The binder covered a largely hydrophobic patch on a protein-(glutamine-N5) methyltransferase from an unclassified Bifidobacterium, made of the N-terminal strand, its neighboring strands and the edge of a short helix. The binder was a 117-residue nanobody, numbered here sequentially rather than by an antibody scheme. Nothing was measured: all structures and binding outcomes are predictions.

The target, possibly one domain of the enzyme: MSEIVTMKLGSRKTVRHEELPDGGYREFVGWQGGMSPKEVWQAGNSWWKLEPDRAVRCDLAVTLNPGNVVVCVAKIRGLIKREDMRMGFIGEPVESKYDA

The starting nanobody: QVQLVESGGGLVQAGDSLRLSCAASGRTSSIVVLGWFRQAPGKERERVASIFLGIDLTDYADSVKGRFTISRDNAKRTLYLQMNTLKPEDTAVYYCAALDSNNRYYWGQGTQVTVSS

Folding the sequences together gives this model.
Amino acid sequence: MSEIVTMKLGSRKTVRHEELPDGGYREFVGWQGGMSPKEVWQAGNSWWKLEPDRAVRCDLAVTLNPGNVVVCVAKIRGLIKREDMRMGFIGEPVESKYDA
Amino acid sequence: QVQLVESGGGLVQAGDSLRLSCAASGRTSSIVVLGWFRQAPGKERERVASIFLGIDLTDYADSVKGRFTISRDNAKRTLYLQMNTLKPEDTAVYYCAALDSNNRYYWGQGTQVTVSS
């Protein structure tokens, strides 16, 4: 597990109490200025169409805003496959400040 | 279509330094991470050092922290790895790598680094 995965957020959207890989919930996805790294991670950590072979080789995740600017770097601790075959990551942002 | 070409590998003694270079060409505007990986015989390829473009962040494998420094020269489109205090366990093929905004990796051909005791 040594590769990095990129995940690109779209514009902010409301979702209805969507379950996260760690059992929590989110009420929106996507990018909005002023988000903390934790908010970015929660908005972008899950339910992606990803190649399973690639996903299992990754231990860092990079989250991009719609302009392809890095807005979060996170350590991956776990991988969850949902029934619709989308992938979610369990992890946490690294302890660095990021400019957005 | 990103092309990466490494140089600077060689045979050195333990304790020596080497500087690897990676020249990038082609369409680099979508690249969001640059880095170095290495693969020793019989081992999996491992990430050694990364620069996350657009933010002030670098990351290193624990085994190289304090000894290796990743850097780049934007004007020359060149990525560097300064490797100090080399050990026999640093012996590997070193690969330059670029990761784009669409989750695709591009790889160089690799350059051999051999550290003898």

At the start, CDR3 ran along target residues E3 to T6 and reached R54 and N68. In CDR2, F52, I55 and L57 covered target I4, V62, V70, V73 and Y98, while framework R47 formed a salt bridge with target D59. Each candidate was compared with its parent, the best design up to that point.

## Candidate 1: positions 100 and 101

D100H/S101F came out as probably tighter than the parent. In CDR3, the main-chain hydrogen bond to target T6 moved from residue 100 to 101, leaving H100 only grazing the target. F101 lay against target N68, as serine had. Elsewhere, binder L57 reached target V94, binder D59 met target L60, and N103 added a hydrogen bond to target T6. The loop may have settled better, but neither change could be credited alone. Both were carried forward.

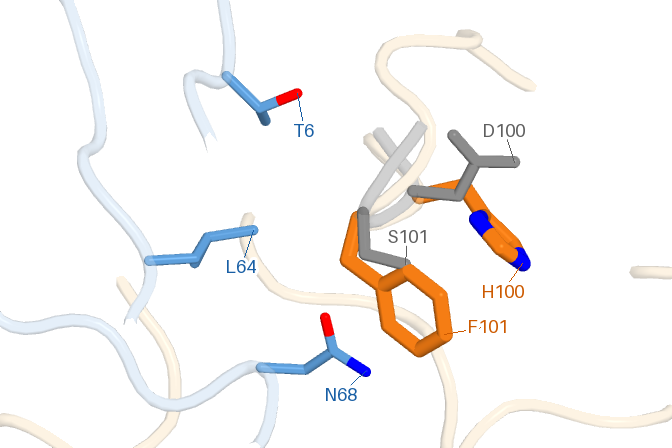
D100H/S101F near target T6, L64 and N68, with old side chains gray, new ones orange and target residues blue. Here and below, any dashes link polar atoms that lie close in one sampled model; the description keeps to bonds found in a majority of the models.

## Candidate 2: positions 54 and 99

Built from that new parent, G54L/L99F was predicted to be a much weaker binder. The nanobody adopted a different pose. CDR3 residue 99 left target I4 and T6 for the stretch from V70 to V73, while CDR2 residue 54, formerly just brushing target D99, landed on target I4. The added bulk at either site may not have fitted the original arrangement. The pair was dropped.

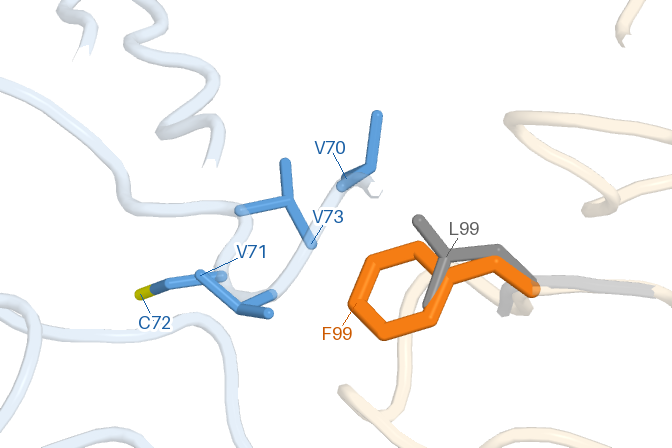
L99F beside target V70, V71, C72 and V73, with the old binder laid onto the new pose.

## Candidate 3: position 103

For N103Y, the computed call was worse. The CDR3 asparagine had hydrogen-bonded to target T6 and R54 through both side chain and main chain. Tyrosine rested against target V5 and R54 but kept only the main-chain bond to R54. Nearby, F101 lost its bond to target T6, and Y105 lost contact with target E3 and R54. The ring apparently did not repay the polar contacts it displaced, so asparagine stayed.

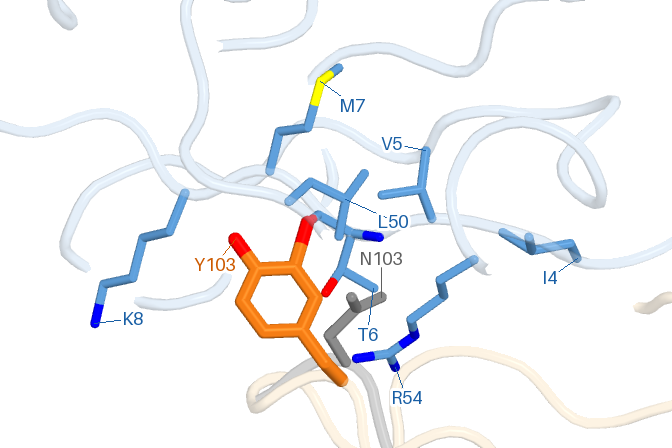
N103Y among target V5, T6, L50 and R54.

## Candidate 4: position 103

The N103W change boosted predicted affinity. Tryptophan kept the main-chain bonds to target T6 and R54, spread across target V5, L50, R54 and C58, and hydrogen-bonded to the backbone of target I4. Binder F37 also picked up target M1 and F101 reached target L64, although Y105 left target R54. Indole combines a broad nonpolar face with an NH donor, which probably let it fill this site while staying tied to the strand, as tyrosine had not. This became the parent.

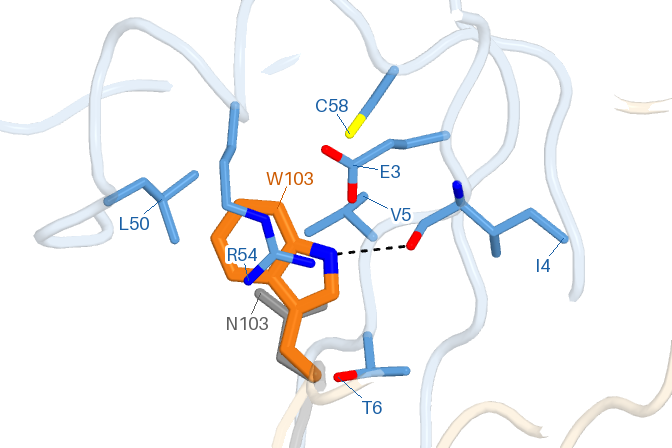
N103W among target I4, V5, T6, L50, R54 and C58.

## Candidate 5: position 56

D56T looked probably indistinguishable from the parent. The CDR2 aspartate had hardly met target S96, whereas threonine made a main-chain hydrogen bond to it. A bond at this loop edge, presumably competing with water, seemed to be worth little. The change was not kept.

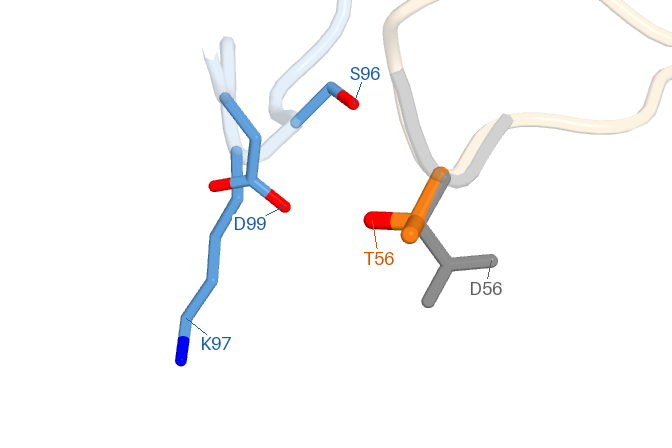
D56T near target S96, K97 and D99.

## Candidate 6: position 52

The F52W variant was modelled as a far weaker binder than its parent. Phenylalanine had sat among target I4, V62 and V73. Tryptophan held V62 and V73 but traded I4 for L60. Binder D59 lost that same target leucine, and R47 lost its bond to the backbone of target E3. The larger ring probably could not sit in this hydrophobic patch without displacing its neighbors, and it was set aside.

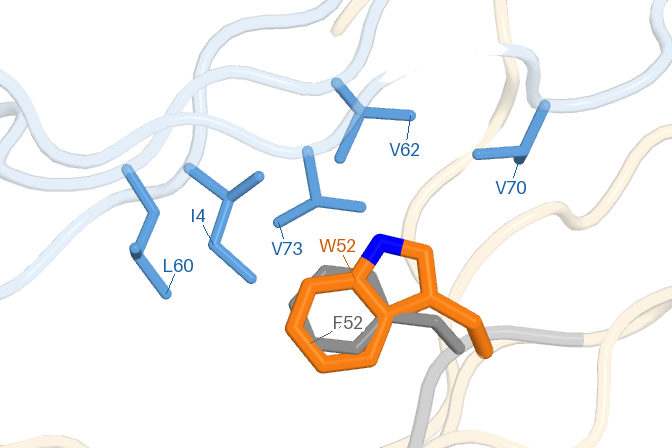
F52W against target I4, L60, V62 and V73.

## Candidate 7: positions 102 and 105

With N102F/Y105F, the prediction was for worse binding. Residue 102 only skimmed target T6, before and after. F105 still lay against target E3 but, having no hydroxyl, lost the hydrogen bond to the backbone of target I4. Binder R47, F52 and F101 also lost contacts with target E3, I4 and L64, respectively. The missing hydroxyl was a plausible cause, though the pairing left that unproven. Neither change was kept.

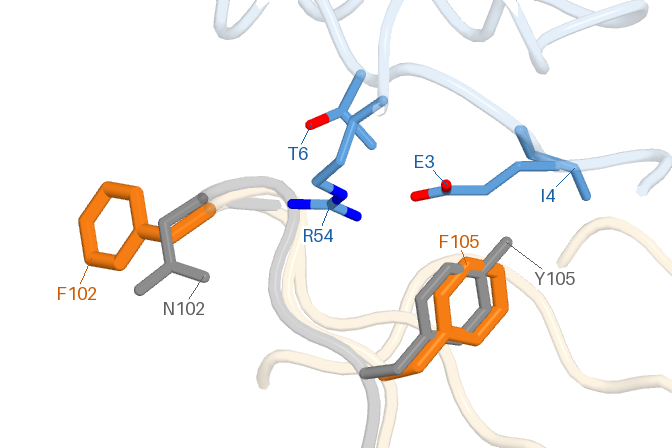
N102F/Y105F near target E3, I4, T6 and R54.

## Candidate 8: position 52

F52G severely compromised computed affinity. Removing the ring gave up its contacts with target I4, V62 and V73, leaving only a faint approach to V70. The neighbors rearranged: binder V33 met target V62, L53 made a backbone bond with target V70, and I55 reached target V71, while L57 lost target V94. These gains evidently did not replace the ring. With glycine and tryptophan both faring poorly, the site seemed to need a closely matched size, and F52 stayed.

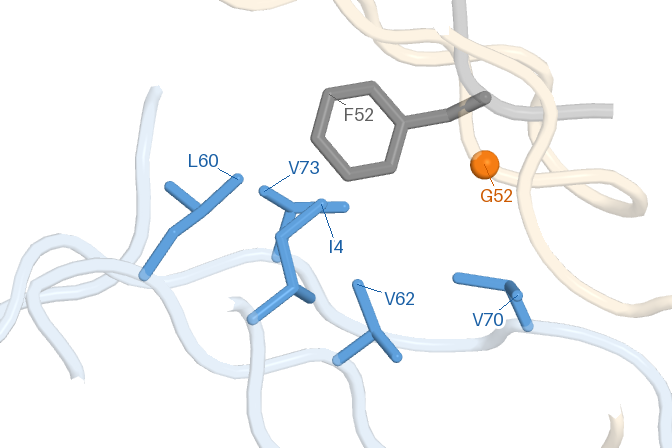
F52G beside target I4, V62, V70 and V73.

## Candidate 9: position 55

I55V registered as probably no different from the parent. Valine, one carbon shorter, still leaned on target Y98, and binder D56 gained a main-chain bond to target S96. Either branched hydrophobe appeared sufficient for this CDR2 contact. The parent kept isoleucine.

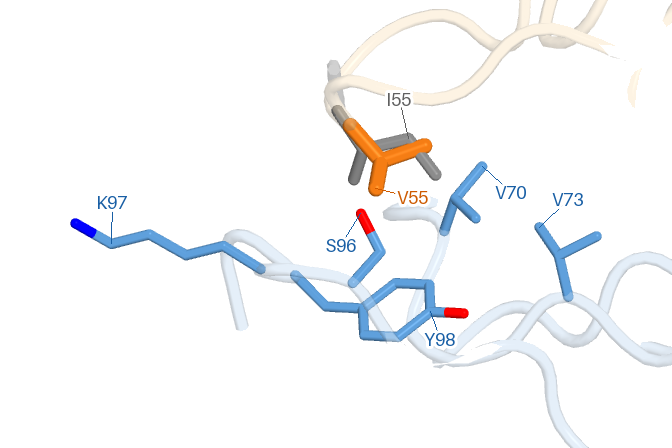
I55V near target V70, S96, K97 and Y98.

## Candidate 10: position 103

Made from the same parent, W103L was expected to bind much more weakly. Leucine touched only target T6, losing the indole's hold on target V5, L50, R54 and C58 and all the hydrogen bonds at this position. Framework F37, E44 and R45 also let go of target M1. New bonds from binder R47 to target S2 and binder D59 to target K75 did not compensate. Hydrophobicity alone was apparently not enough, and leucine was rejected.

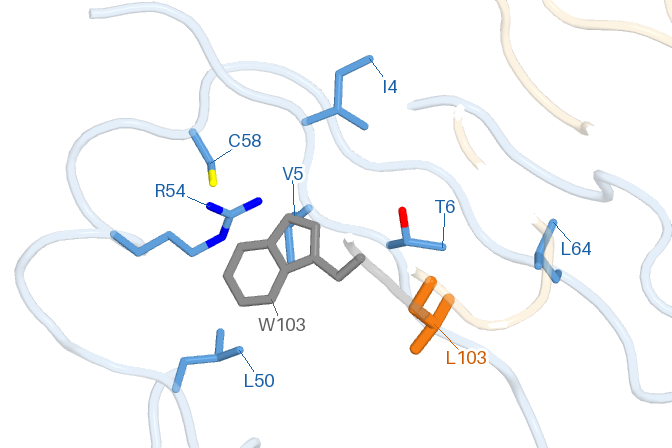
W103L among target V5, T6, L50, R54 and C58.

## Candidate 11: positions 33 and 59

The modelled verdict on V33A/D59N was worse. In CDR1, valine had lightly touched target I4 and V62, and alanine made no lasting contact. In CDR2, asparagine still met target L60. Binder R47, I55 and F101 lost contacts with target E3, Y98 and L64, respectively. The small local differences did not explain these scattered losses or show which change was responsible. Both were dropped.

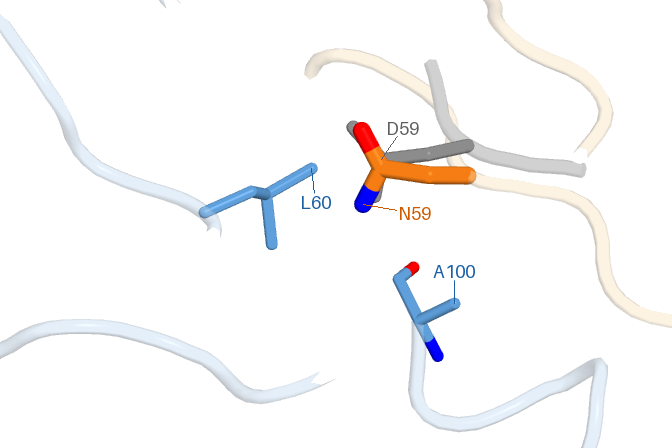
D59N near target L60 and A100.

## Candidate 12: position 102

N102S spared predicted affinity without improving it. Like asparagine, serine scarcely reached target T6, and the only contact lost was between binder F101 and target L64. This side chain seemed to contribute little to the interface. The parent was unchanged.

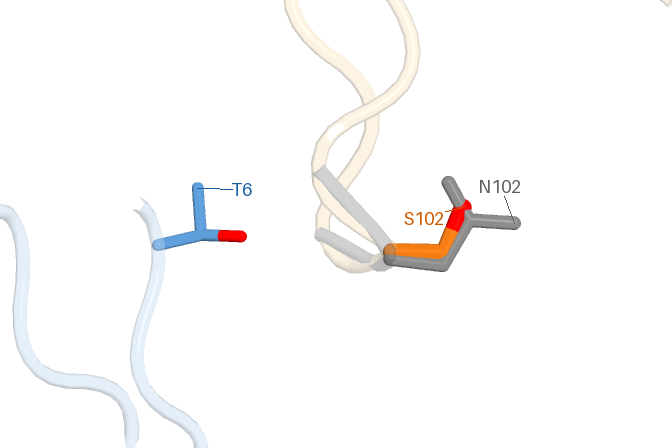
N102S beside target T6.

## Candidate 13: position 101

F101T was flagged as probably on a par with the parent. Threonine kept the main-chain bond to target T6 and the contacts with target L64 and N68. An aromatic ring therefore seemed unnecessary here, since a small branched residue did the same job. With no gain, F101 stayed.

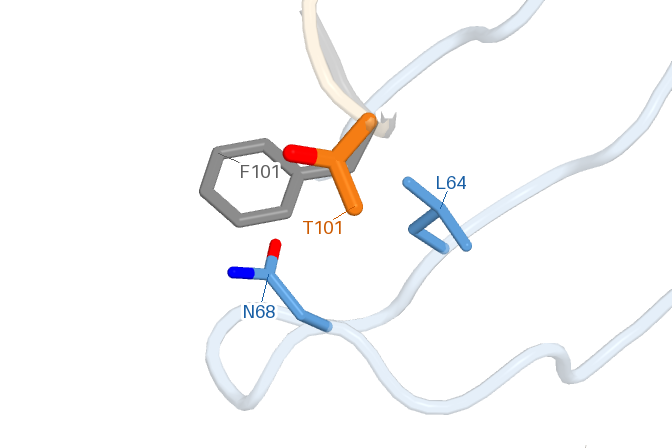
F101T against target L64 and N68.

## Candidate 14: positions 103 and 105

The W103N/Y105L variant was computed to be a far weaker binder than the parent. Asparagine hydrogen-bonded to target T6 and R54 but no longer covered target V5, L50 and C58. L105 had no stable contact, so both residues lost their bonds to the backbone of target I4. Candidate 4 had already favored tryptophan over asparagine, and the larger gap here suggested that losing Y105 added to the cost. The pair was discarded.

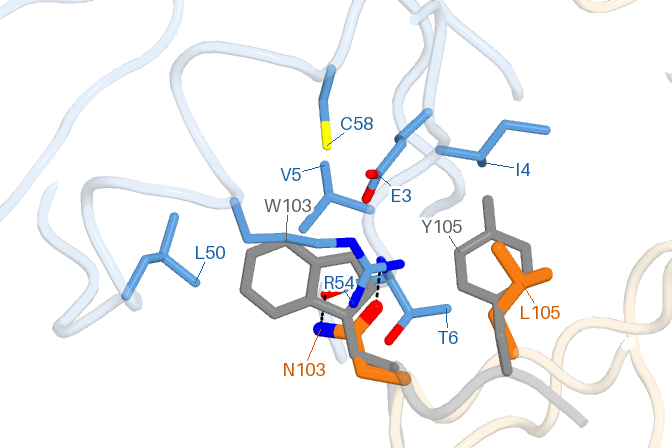
W103N/Y105L near target E3, I4, V5, T6, L50, R54 and C58.

## Candidate 15: positions 57 and 105

For L57P/Y105F, the predicted call was far worse. The nanobody could not be placed reliably, so no new contacts could be read. In the parent, L57 had covered target V73 and V94, and Y105 had bonded to the backbone of target I4. Proline may have distorted CDR2 on top of the loss of the tyrosine hydroxyl, but that remained an inference. Neither change went forward.

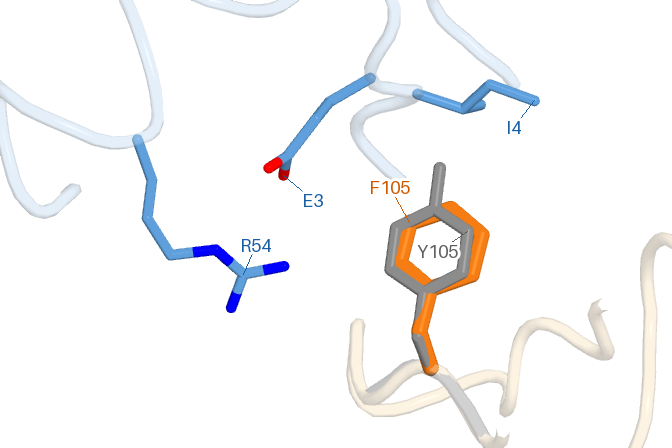
Y105F with target E3, I4 and R54.

## Candidate 16: position 103

W103I sharply reduced expected affinity. Like leucine, isoleucine touched only target T6, the hydrogen bonds at this position disappeared, and the framework released target M1. Binder D59 gained a salt bridge with target K75, though binder K65 brought a like charge close to it. Both aliphatic residues seemed to lack the indole's reach and its donor, so W103 remained.

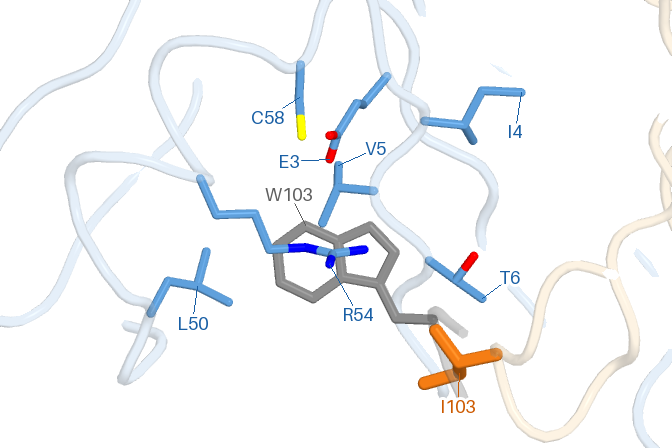
W103I among target I4, V5, T6, L50, R54 and C58.

## Candidate 17: positions 59 and 101

D59I/F101I emerged as probably looser than the parent. I101 preserved the contacts with target T6, L64 and N68, but I59 nearly lost target L60. As in candidate 11, binder R47 lost its bond to target E3 and I55 left target Y98. That recurrence hinted that the aspartate helped position its neighbors, although it was never changed alone. The pair was not kept.

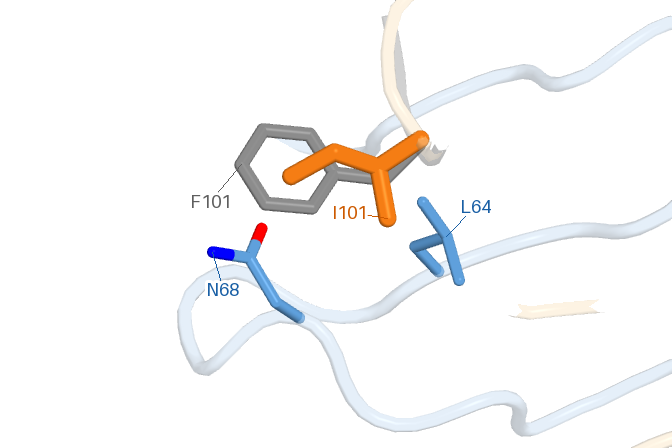
F101I against target L64 and N68.

## The resulting design

The best design overall was candidate 4, carrying D100H/S101F/N103W. It was predicted to bind better than the starting nanobody, with a confidently modelled interface.

Its sequence: QVQLVESGGGLVQAGDSLRLSCAASGRTSSIVVLGWFRQAPGKERERVASIFLGIDLTDYADSVKGRFTISRDNAKRTLYLQMNTLKPEDTAVYYCAALHFNWRYYWGQGTQVTVSS

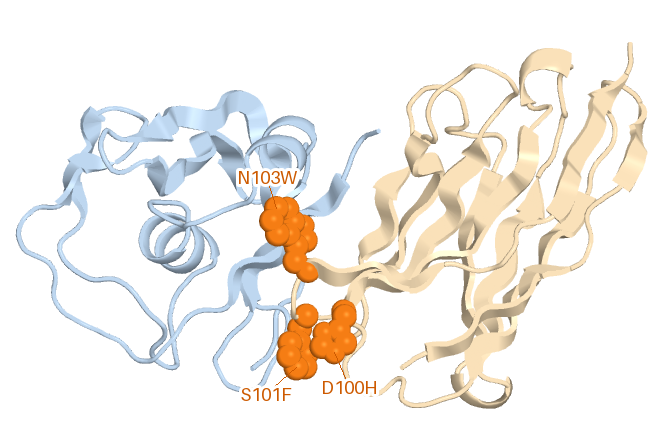
The whole final complex, with the target pale blue, the binder pale orange and the side chains that differ from the start as orange spheres.

## What this target wants from a binder

The predictions favored a binder that hydrogen-bonded along the target's N-terminal strand and covered the hydrophobic surface on either side. Position 103 did best with tryptophan, spanning target V5, L50, R54 and C58 while bonding to the I4 backbone. Asparagine and tyrosine were poorer, and leucine and isoleucine much poorer. Position 52 needed a phenylalanine-sized ring over target I4, V62 and V73, tolerating neither glycine nor tryptophan. Framework F37, E44, R45, R47 and W107 completed the interface around the target's N-terminus.

On weaker evidence from paired changes, the predictions also favored keeping the binder's Y105 with its hydroxyl, L57 and L99 as nonpolar contacts, and G54, V33 and D59. Proline at 57 and added bulk at 54 and 99 were best avoided. There was more freedom at 55, 56, 101 and 102, where valine, threonine, threonine and serine, respectively, left predicted binding about the same.